# Antibody Fv interactions with a Bradyrhizobium PqqD family protein

The starting design is an antibody Fv modelled against a PqqD family protein from Bradyrhizobium. Structures and outcomes alike are computed, not measured in an assay.

Target sequence: MALTTTVPQLISQQFDSEVVLANYQNGVYYNLDGSAAQIWLGLKANRTVEEIARALADTTGDDPASIAQAVQAFTDSMLAEGLIAEGTADARLETWAPVLSGAFVTPEFQRFDNLRELLLMDPVHDAGEEGWPLREPHDG

Starting design: VH: EVQLQQSGPELVKPGASVKISCKASGYIFTNFFMNWVKQSHGKNLEWIGLIRPSKGNARYNQKFKGKATLTVDKSSRTAYMELLSLTSEDSAVYYCARMNWLDTSLDVWGAGTTVTVSS VL: DIQMTQTTSSLSASLGDRVTISCRASQDVDGHLHWYQQKPDGTVNLLIFYATILESGVPSRFSGSGSGTDYSLTISNLEQEDIATYFCQQGYYVPVTFGGGTKLEIK

Predicted complex (target, then binder):
């Protein structure tokens, strides 16, 4: 079965290099940054665990075997937490590459059980130049 | 109670300008984006743009650049939209609606302001 | 701009019916698809956000489904108060765009 980032009741929103995942069913949200965010975005772009691990190793220059193990372990933890599922793969994006600065850091997600409090915070989390949740319709 | 109170109906002449208001209450004004939506003939909804109250910067539908100007007054928790150089095509109901930044839904709407442009 | 198409502009149904209103986006909107009810008096309420999540206070007979470009709003056990026009909206790309609306009438 292919992996999908399309999970019922789970909202995803990207701000620069961070991803927020919010489960409205149980009120839990997650913050992904660094390598964790890039693995998520790679899966969303319909890249395999192997493709993601290779791209991260190429980008960071770190040990490919260590990265492959970390990517697989993180993918397993996301499956167990219900952040991804087995199912019909997401649409494959024509281009995708990880955006990281510095060395590879073991991916982790931060889990919080106070989604309501998140929704009451300042809507700008140092997101991009404009700080908007809306994207330009940009294929190139 | 979260509420968006819009100013009353406007009857204006072609070529004039109008400024309509949307006063927010029941929530922290700077934590949500304020949007403006045009409804023509009780049918089509068109997004005009949104404004971030914390910084006062706005983002416009290209179709309404030059027609609409969005501003806010944080101290009175009021959003404004000014429509310039009015024509009969600007006759519509105009809504303000706040946007949830996480899911981009418009979760609270004002009651609408009717603008009628007559010769 | 992302085109949001509701091919059915008007729909007649009987009390107690199940109705389904369709919305198609010209591009994948990544689940950022929301449904609104506009009552005859002009009042607009959010019903469903992010394709499937029911807004607080909205009756459970309303449900949303779909992903990618194809989305649906379903009203089960239709009631008199459901007479309204229903709009879909994508909130993924600028400009934000709405469907043309589906007017629901009780026959």
């Amino acid at each position: 079965m292919a992996l999908t980032t399309t999970v019922p009741q789970l909202i995803s929103q990207q701000f620069d290099s961070e991803v927020v995942l919010a489960n409205y069913q149980n009120g839990v949200y997650y913050n992904l940054d660094g390598s964790a965010a890039q693995i998520w975005l790679g899966l969303k772009a319909n890249r395999t665990v192997e493709e993601i691990a290779r791209a991260l190793a190429d980008t960071t220059g770190d040990d490919p075997a260590s990265i492959a193990q970390a990517v697989q372990a993180f993918t397993d933890s996301m499956l167990a937490e219900g952040l991804i599922a087995e199912g019909t793969a997401d649409a494959r994006l024509e281009t995708w590459a990880p955006v990281l600065s510095g060395a590879f850091v073991t991916p982790e997600f931060q889990r919080f059980d106070n989604l309501r409090e998140l929704l009451l915070m300042d809507p700008v989390h140092d997101a991009g130049e404009e700080g908007w949740p809306l994207r330009e319709p940009h294929d190139g | 109670e979260v509420q968006l109170q819009q100013s009353g109906p406007e009857l204006v002449k072609p070529g004039a300008s109008v400024k309509i208001s949307c006063k927010a209450s029941g929530y922290i004004f700077t934590n949500f984006f304020m949007n403006w939506v045009k409804q023509s003939h009780g049918k089509n909804l068109e997004w005009i743009g949104l404004i971030r109250p914390s910084k006062g910067n706005a983002r416009y539908n290209q179709k309404f650049k030059g027609k609409a100007t969005l501003t806010v007054d944080k101290s009175s928790r009021t959003a404004y939209m000014e429509l310039l150089s009015l024509t009969s095509e600007d006759s519509a109901v105009y809504y303000c609606a706040r946007m949830n930044w996480l899911d981009t839904s418009l979760d609270v709407w004002g009651a609408g302001t009717t603008v009628t442009v007559s010769s | 701009d992302i085109q949001m198409t509701q091919t059915t502009s008007s729909l007649s149904a009987s009390l107690g019916d199940r109705v389904t209103i369709s919305c198609r986006a010209s591009q994948d909107v990544d689940g950022h698809l929301h449904w609104y009810q506009q009552k005859p008096d002009g009042t607009v309420n959010l019903l469903i956000f992010y394709a499937t999540i029911l807004e607080s206070g909205v009756p459970s007979r309303f449900s949303g489904s779909g992903s990618g470009t194809d989305y649906s709003l379903t009203i089960s056990n239709l009631e008199q108060e459901d007479i309204a026009t229903y709009f879909c909206q994508q909130g993924y790309y600028v400009p934000v765009t709405f469907g043309g609306g589906t007017k629901l009438e009780i026959k």

Numbering is sequential along each chain rather than following an antibody scheme. Binder residues are labelled HC (heavy chain) or LC (light chain), and unlabelled residues belong to the target.

HC Trp101 and HC Leu102 sit centrally, against Phe15, Tyr24, Leu118, Leu119 and Pro123. On one side, LC Phe49, LC Tyr50 and LC Ile53 cover the strand carrying Ile11. On the other, both chains grip the loop from Trp132 to Pro137. Each round is compared with the working design, the best so far.

## The central loop and its flanks

Round 1 changes HC phenylalanine 32 to leucine and HC threonine 104 to glutamine. The variant is predicted to bind about as well as the working design and is set aside. HC residue 32 only grazes Leu119 in either form. HC Gln104 retains contact with Pro133 and Leu134 and adds a hydrogen bond to Gln13, but lost HC contacts with Trp132 may offset this.

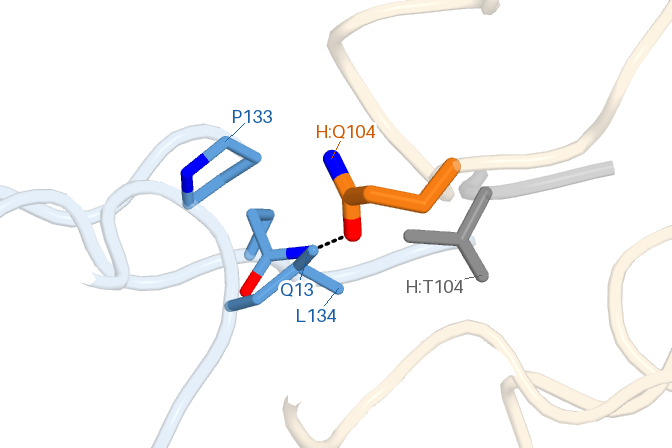
HC threonine 104 to glutamine near Gln13, Pro133 and Leu134, with the old side chain gray, the new one orange and target residues blue. Throughout, dashed lines are the polar contacts of just the one model drawn; the description keeps to bonds found in a majority of the models.

Round 2 changes HC tryptophan 101 to tyrosine, LC isoleucine 53 to leucine and LC glycine 91 to aspartate. The combination likely loses heavily on binding and is dropped. No reliable complex emerges, so explanations are tentative. Tyrosine may cover Phe15, Leu118 and Pro123 less fully than tryptophan, while the LC substitutions reshape a contact with Ile11 and introduce charge near Leu134.

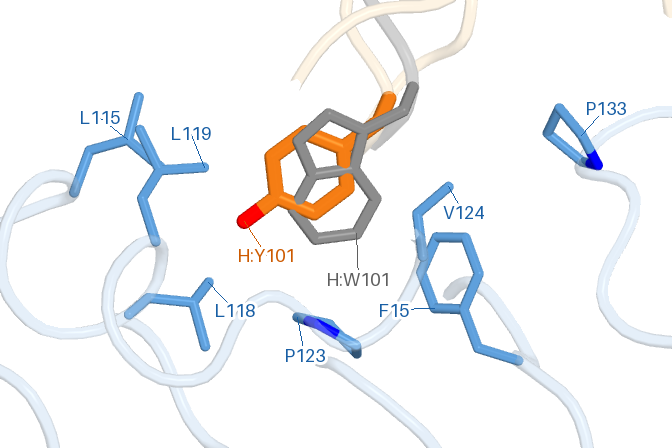
HC tryptophan 101 to tyrosine near Phe15, Leu118 and Pro123.

Round 3 changes LC tyrosine 50 to tryptophan, LC isoleucine 53 to glutamate and LC tyrosine 92 to leucine. The target is expected to be bound less well, and the working design stays. The variant's placement is uncertain. The original tyrosines hydrogen-bond to the Ser12 backbone and to Arg135, and both lose their hydroxyls. Glutamate may also suit the nonpolar Ile11 surface poorly.

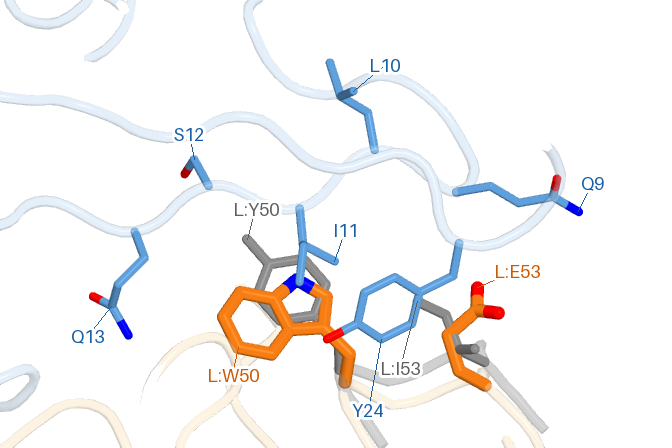
LC tyrosine 50 to tryptophan and LC isoleucine 53 to glutamate near Gln9, Ile11, Ser12 and Tyr24.

Round 4 changes HC asparagine 31 to methionine and LC tyrosine 50 to asparagine. This variant is a much weaker predicted binder and is discarded. It too cannot be placed with confidence. Methionine lacks the amide with which HC Asn31 could bond to the Leu120 backbone, and asparagine cannot reproduce the LC Tyr50 ring against Ile11. Either loss could contribute.

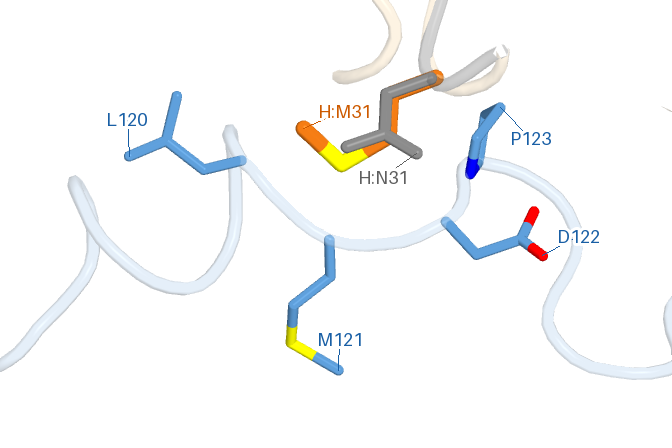
HC asparagine 31 to methionine near Leu120 and Met121, with the variant laid onto the earlier design's pose.

## The Trp132 loop and the Phe15 patch

Round 5 changes HC phenylalanine 33 to leucine and LC glycine 91 to glutamate. The pair likely ties on binding and is not retained. HC Leu33 keeps Trp132 and Pro133 but loses Pro123, while LC Glu91 remains marginal to Leu134. New HC contacts with Leu134 may compensate. The tie also cautions against blaming round 2 on an acid at LC position 91 alone.

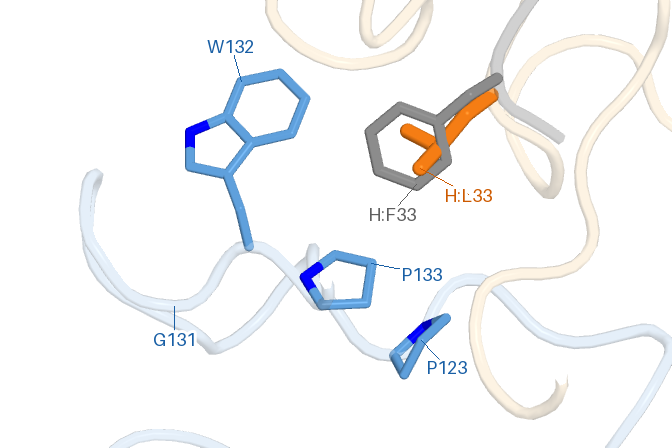
HC phenylalanine 33 to leucine near Pro123, Trp132 and Pro133.

Round 6 changes HC alanine 58 to leucine, HC arginine 59 to alanine and HC aspartate 103 to isoleucine. Predicted binding stays about the same, so the working design stands. HC Leu58 makes no lasting contact, and HC Ala59 gives up Trp132, a backbone hydrogen bond to Leu134 and the Glu136 salt bridge. HC Ile103 exchanges a hydrogen bond to Tyr24 for nonpolar contact with Ile11, Tyr24 and Leu119. A gain and a loss may be cancelling.

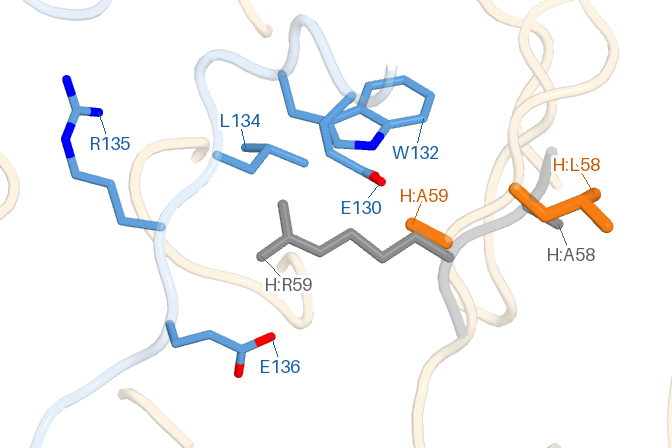
HC arginine 59 to alanine and HC alanine 58 to leucine near Trp132, Leu134 and Glu136.

Round 7 changes HC leucine 102 to phenylalanine, LC histidine 32 to phenylalanine and LC tyrosine 93 to tryptophan. The variant is a stronger predicted binder and becomes the working design. HC Phe102 keeps Leu119 and the backbone hydrogen bond to Gln13, leaves Tyr24, and reaches Ile11, Phe15, Val20 and Ala22. LC Phe32 settles against Gln13, while LC Trp93 keeps the same partners. Fuller coverage of the hydrophobic patch is a plausible cause, though it is not isolated.

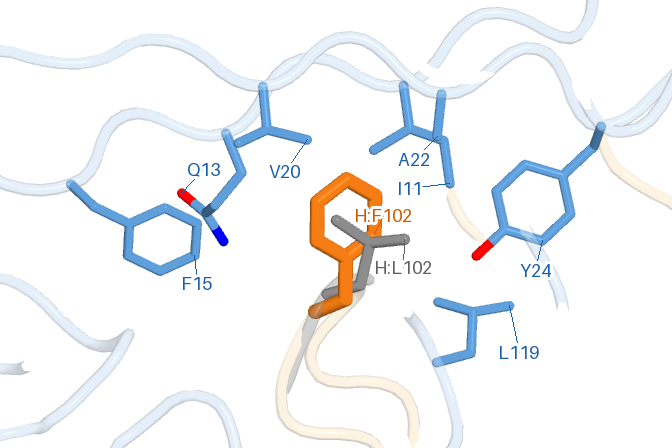
HC leucine 102 to phenylalanine near Ile11, Gln13, Phe15, Val20, Ala22 and Leu119.

Round 8 changes HC arginine 52 to lysine, LC tyrosine 92 to glycine and LC valine 96 to isoleucine. The set likely loses by a wide margin on binding and is dropped. HC Lys52 still meets Trp132 but lacks the arginine's hydrogen bond to the Val124 backbone. LC Gly92 keeps its backbone bond to Arg135 but has no ring to lay against it. LC Ile96 still contacts Leu134, so the other substitutions are the more apparent suspects.

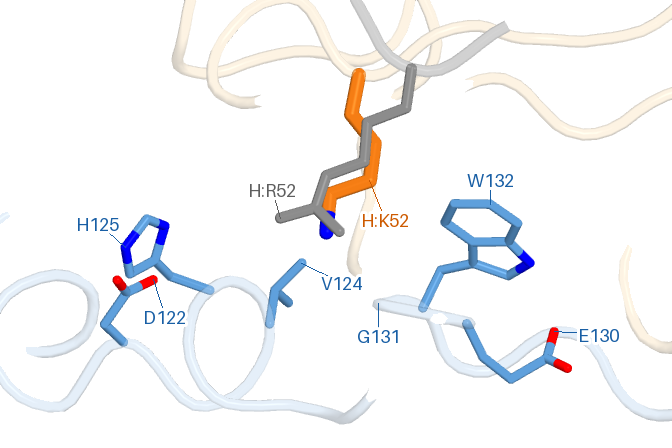
HC arginine 52 to lysine near Val124 and Trp132.

Round 9 changes LC valine 94 to serine and LC valine 96 to alanine. The target is expected to be bound better, and both substitutions carry forward. LC Ser94 preserves the backbone bond to Arg135 but releases Glu136, and LC Ala96 only brushes Leu134. These losses do not explain the gain. Smaller side chains may let the target loop settle toward the HC, where HC Leu50 and HC Met99 now meet Pro133 and HC Arg52 bonds to the Gly131 backbone.

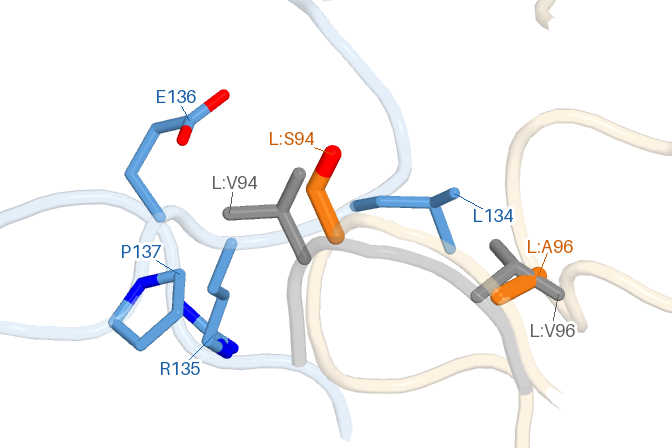
LC valine 94 to serine and LC valine 96 to alanine near Leu134, Arg135 and Glu136.

## The Tyr24 surface and the interface rim

Round 10 changes HC isoleucine 28 to aspartate and HC aspartate 103 to valine. The variant is a stronger predicted binder and replaces the working design. HC residue 28 has no persistent contact before or after. HC Val103 trades the Tyr24 hydrogen bond for packing against Ile11 and Tyr24, and HC Phe102 gains Leu118. Together with round 6, this suggests that a branched nonpolar side chain suits HC position 103.

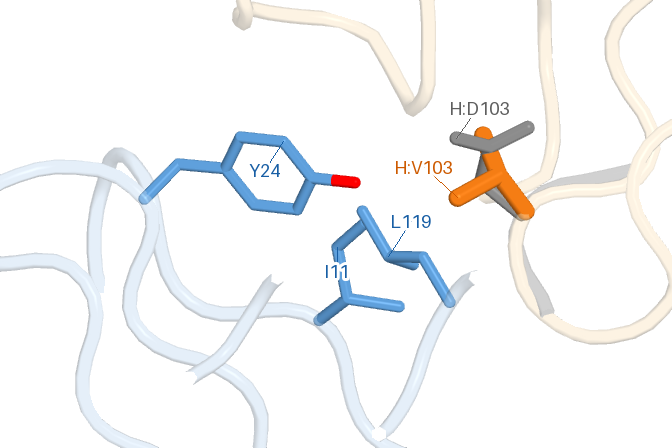
HC aspartate 103 to valine near Ile11, Tyr24 and Leu119.

Round 11 changes HC arginine 52 to aspartate and HC arginine 59 to threonine. The pair likely loses on binding and is set aside. Both arginines lie against Trp132, with HC Arg52 bonding to the Gly131 backbone and HC Arg59 forming salt bridges with Glu129 and Glu136. HC Asp52 instead meets Ala127, and HC Thr59 merely skims Gly128. This acidic region probably prefers long, positive side chains.

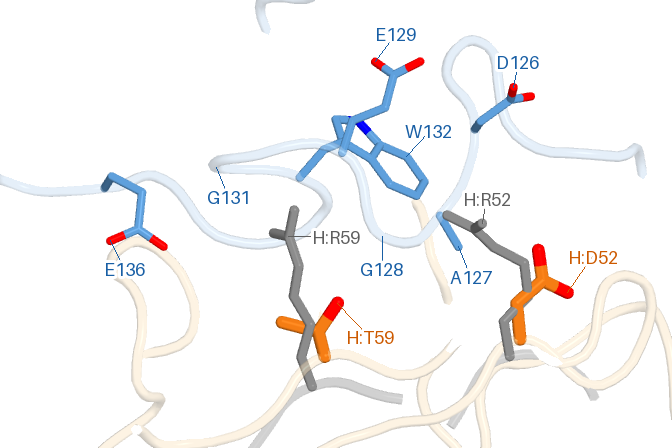
HC arginine 59 to threonine and HC arginine 52 to aspartate near Ala127, Glu129, Trp132 and Glu136.

Round 12 changes HC phenylalanine 33 to leucine and LC phenylalanine 32 to leucine. The target is expected to be bound far less well, and neither is kept. HC Leu33 holds Pro133 but loses Trp132, while LC Leu32 holds Gln13 but loses Ile11. The same HC substitution retained Trp132 in the round 5 tie, so the cost may reflect the LC substitution, the altered background or both.

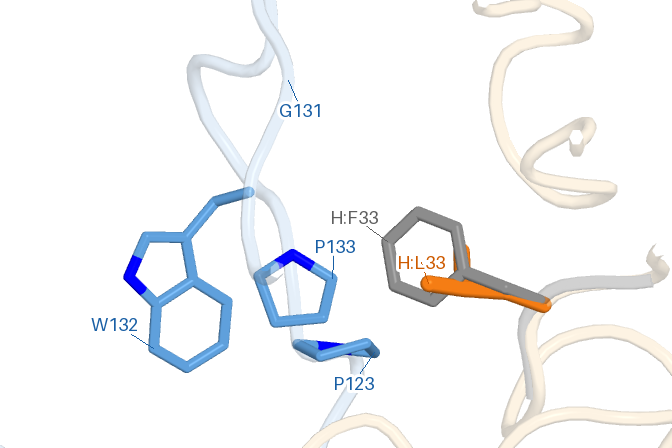
HC phenylalanine 33 to leucine near Trp132 and Pro133.

Round 13 changes HC serine 54 to lysine, HC asparagine 100 to isoleucine and LC glycine 31 to tyrosine. The variant is a stronger predicted binder and becomes the working design. HC Lys54 makes fuller contact with Asp122, which also gains a salt bridge to HC Arg52. LC Tyr31 adds packing and a hydrogen bond at Thr6, where glycine had no stable contact. These additions may outweigh the bond to the Leu119 backbone forfeited by HC Ile100, which touches the target only lightly.

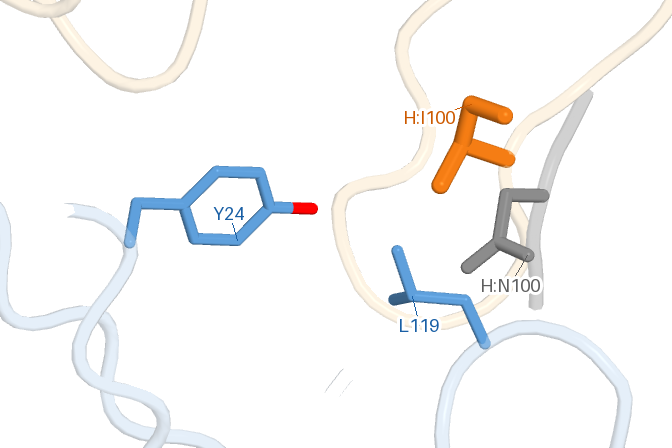
HC asparagine 100 to isoleucine near Tyr24 and Leu119.

Round 14 changes HC lysine 54 to arginine, HC isoleucine 100 to proline and LC isoleucine 53 to valine. The combination likely loses heavily on binding and is dropped. HC Arg54 forms a salt bridge with Asp122, but HC Arg52 loses its own. LC Val53 keeps Gln9 and swaps Ile11 for Tyr24. HC Pro100 makes no sustained contact, and its rigid backbone may distort the central loop.

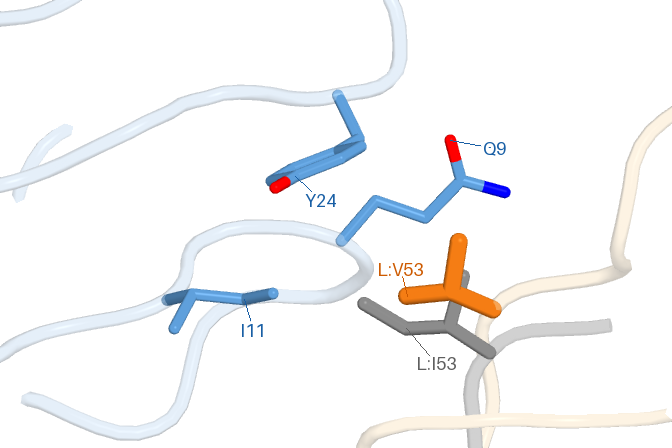
LC isoleucine 53 to valine near Gln9, Ile11 and Tyr24.

## The resulting interface

The best design combines the substitutions from rounds 7, 9, 10 and 13. It has a confidently modelled interface and is predicted to bind far better than the starting design.

Final design: VH: EVQLQQSGPELVKPGASVKISCKASGYDFTNFFMNWVKQSHGKNLEWIGLIRPKKGNARYNQKFKGKATLTVDKSSRTAYMELLSLTSEDSAVYYCARMIWFVTSLDVWGAGTTVTVSS VL: DIQMTQTTSSLSASLGDRVTISCRASQDVDYFLHWYQQKPDGTVNLLIFYATILESGVPSRFSGSGSGTDYSLTISNLEQEDIATYFCQQGYWSPATFGGGTKLEIK

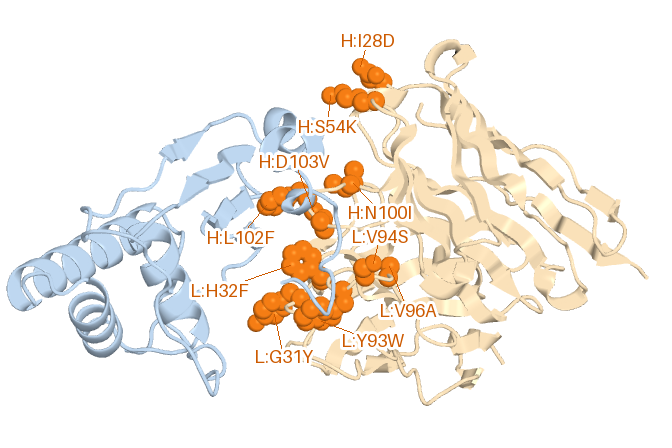
The whole final complex, with the target pale blue, the binder pale orange and side chains that differ from the start as orange spheres.

The predictions favor a hydrophobic center, with HC Trp101 and HC Phe102 covering the surface around Phe15, Val20, Leu118 and Leu119, and HC Val103 against Ile11 and Tyr24. Along the Ile11 strand they favor LC Phe32, LC Tyr50 and LC Ile53, with LC Tyr31 reaching Thr6.

Around Trp132, they favor HC Phe33 and arginines at HC positions 52 and 59, which also pair with Asp122, Glu129 and Glu136, with HC Lys54 alongside. At Arg135 they favor an aromatic ring at LC position 92 and backbone hydrogen bonding, with small residues at LC positions 94 and 96.

Substitutions to avoid are those that shrink the central aromatic rings, replace LC Tyr50, LC Ile53 or HC Arg52, or put proline at HC position 100. Because every round combines substitutions, these single-position preferences remain inferences.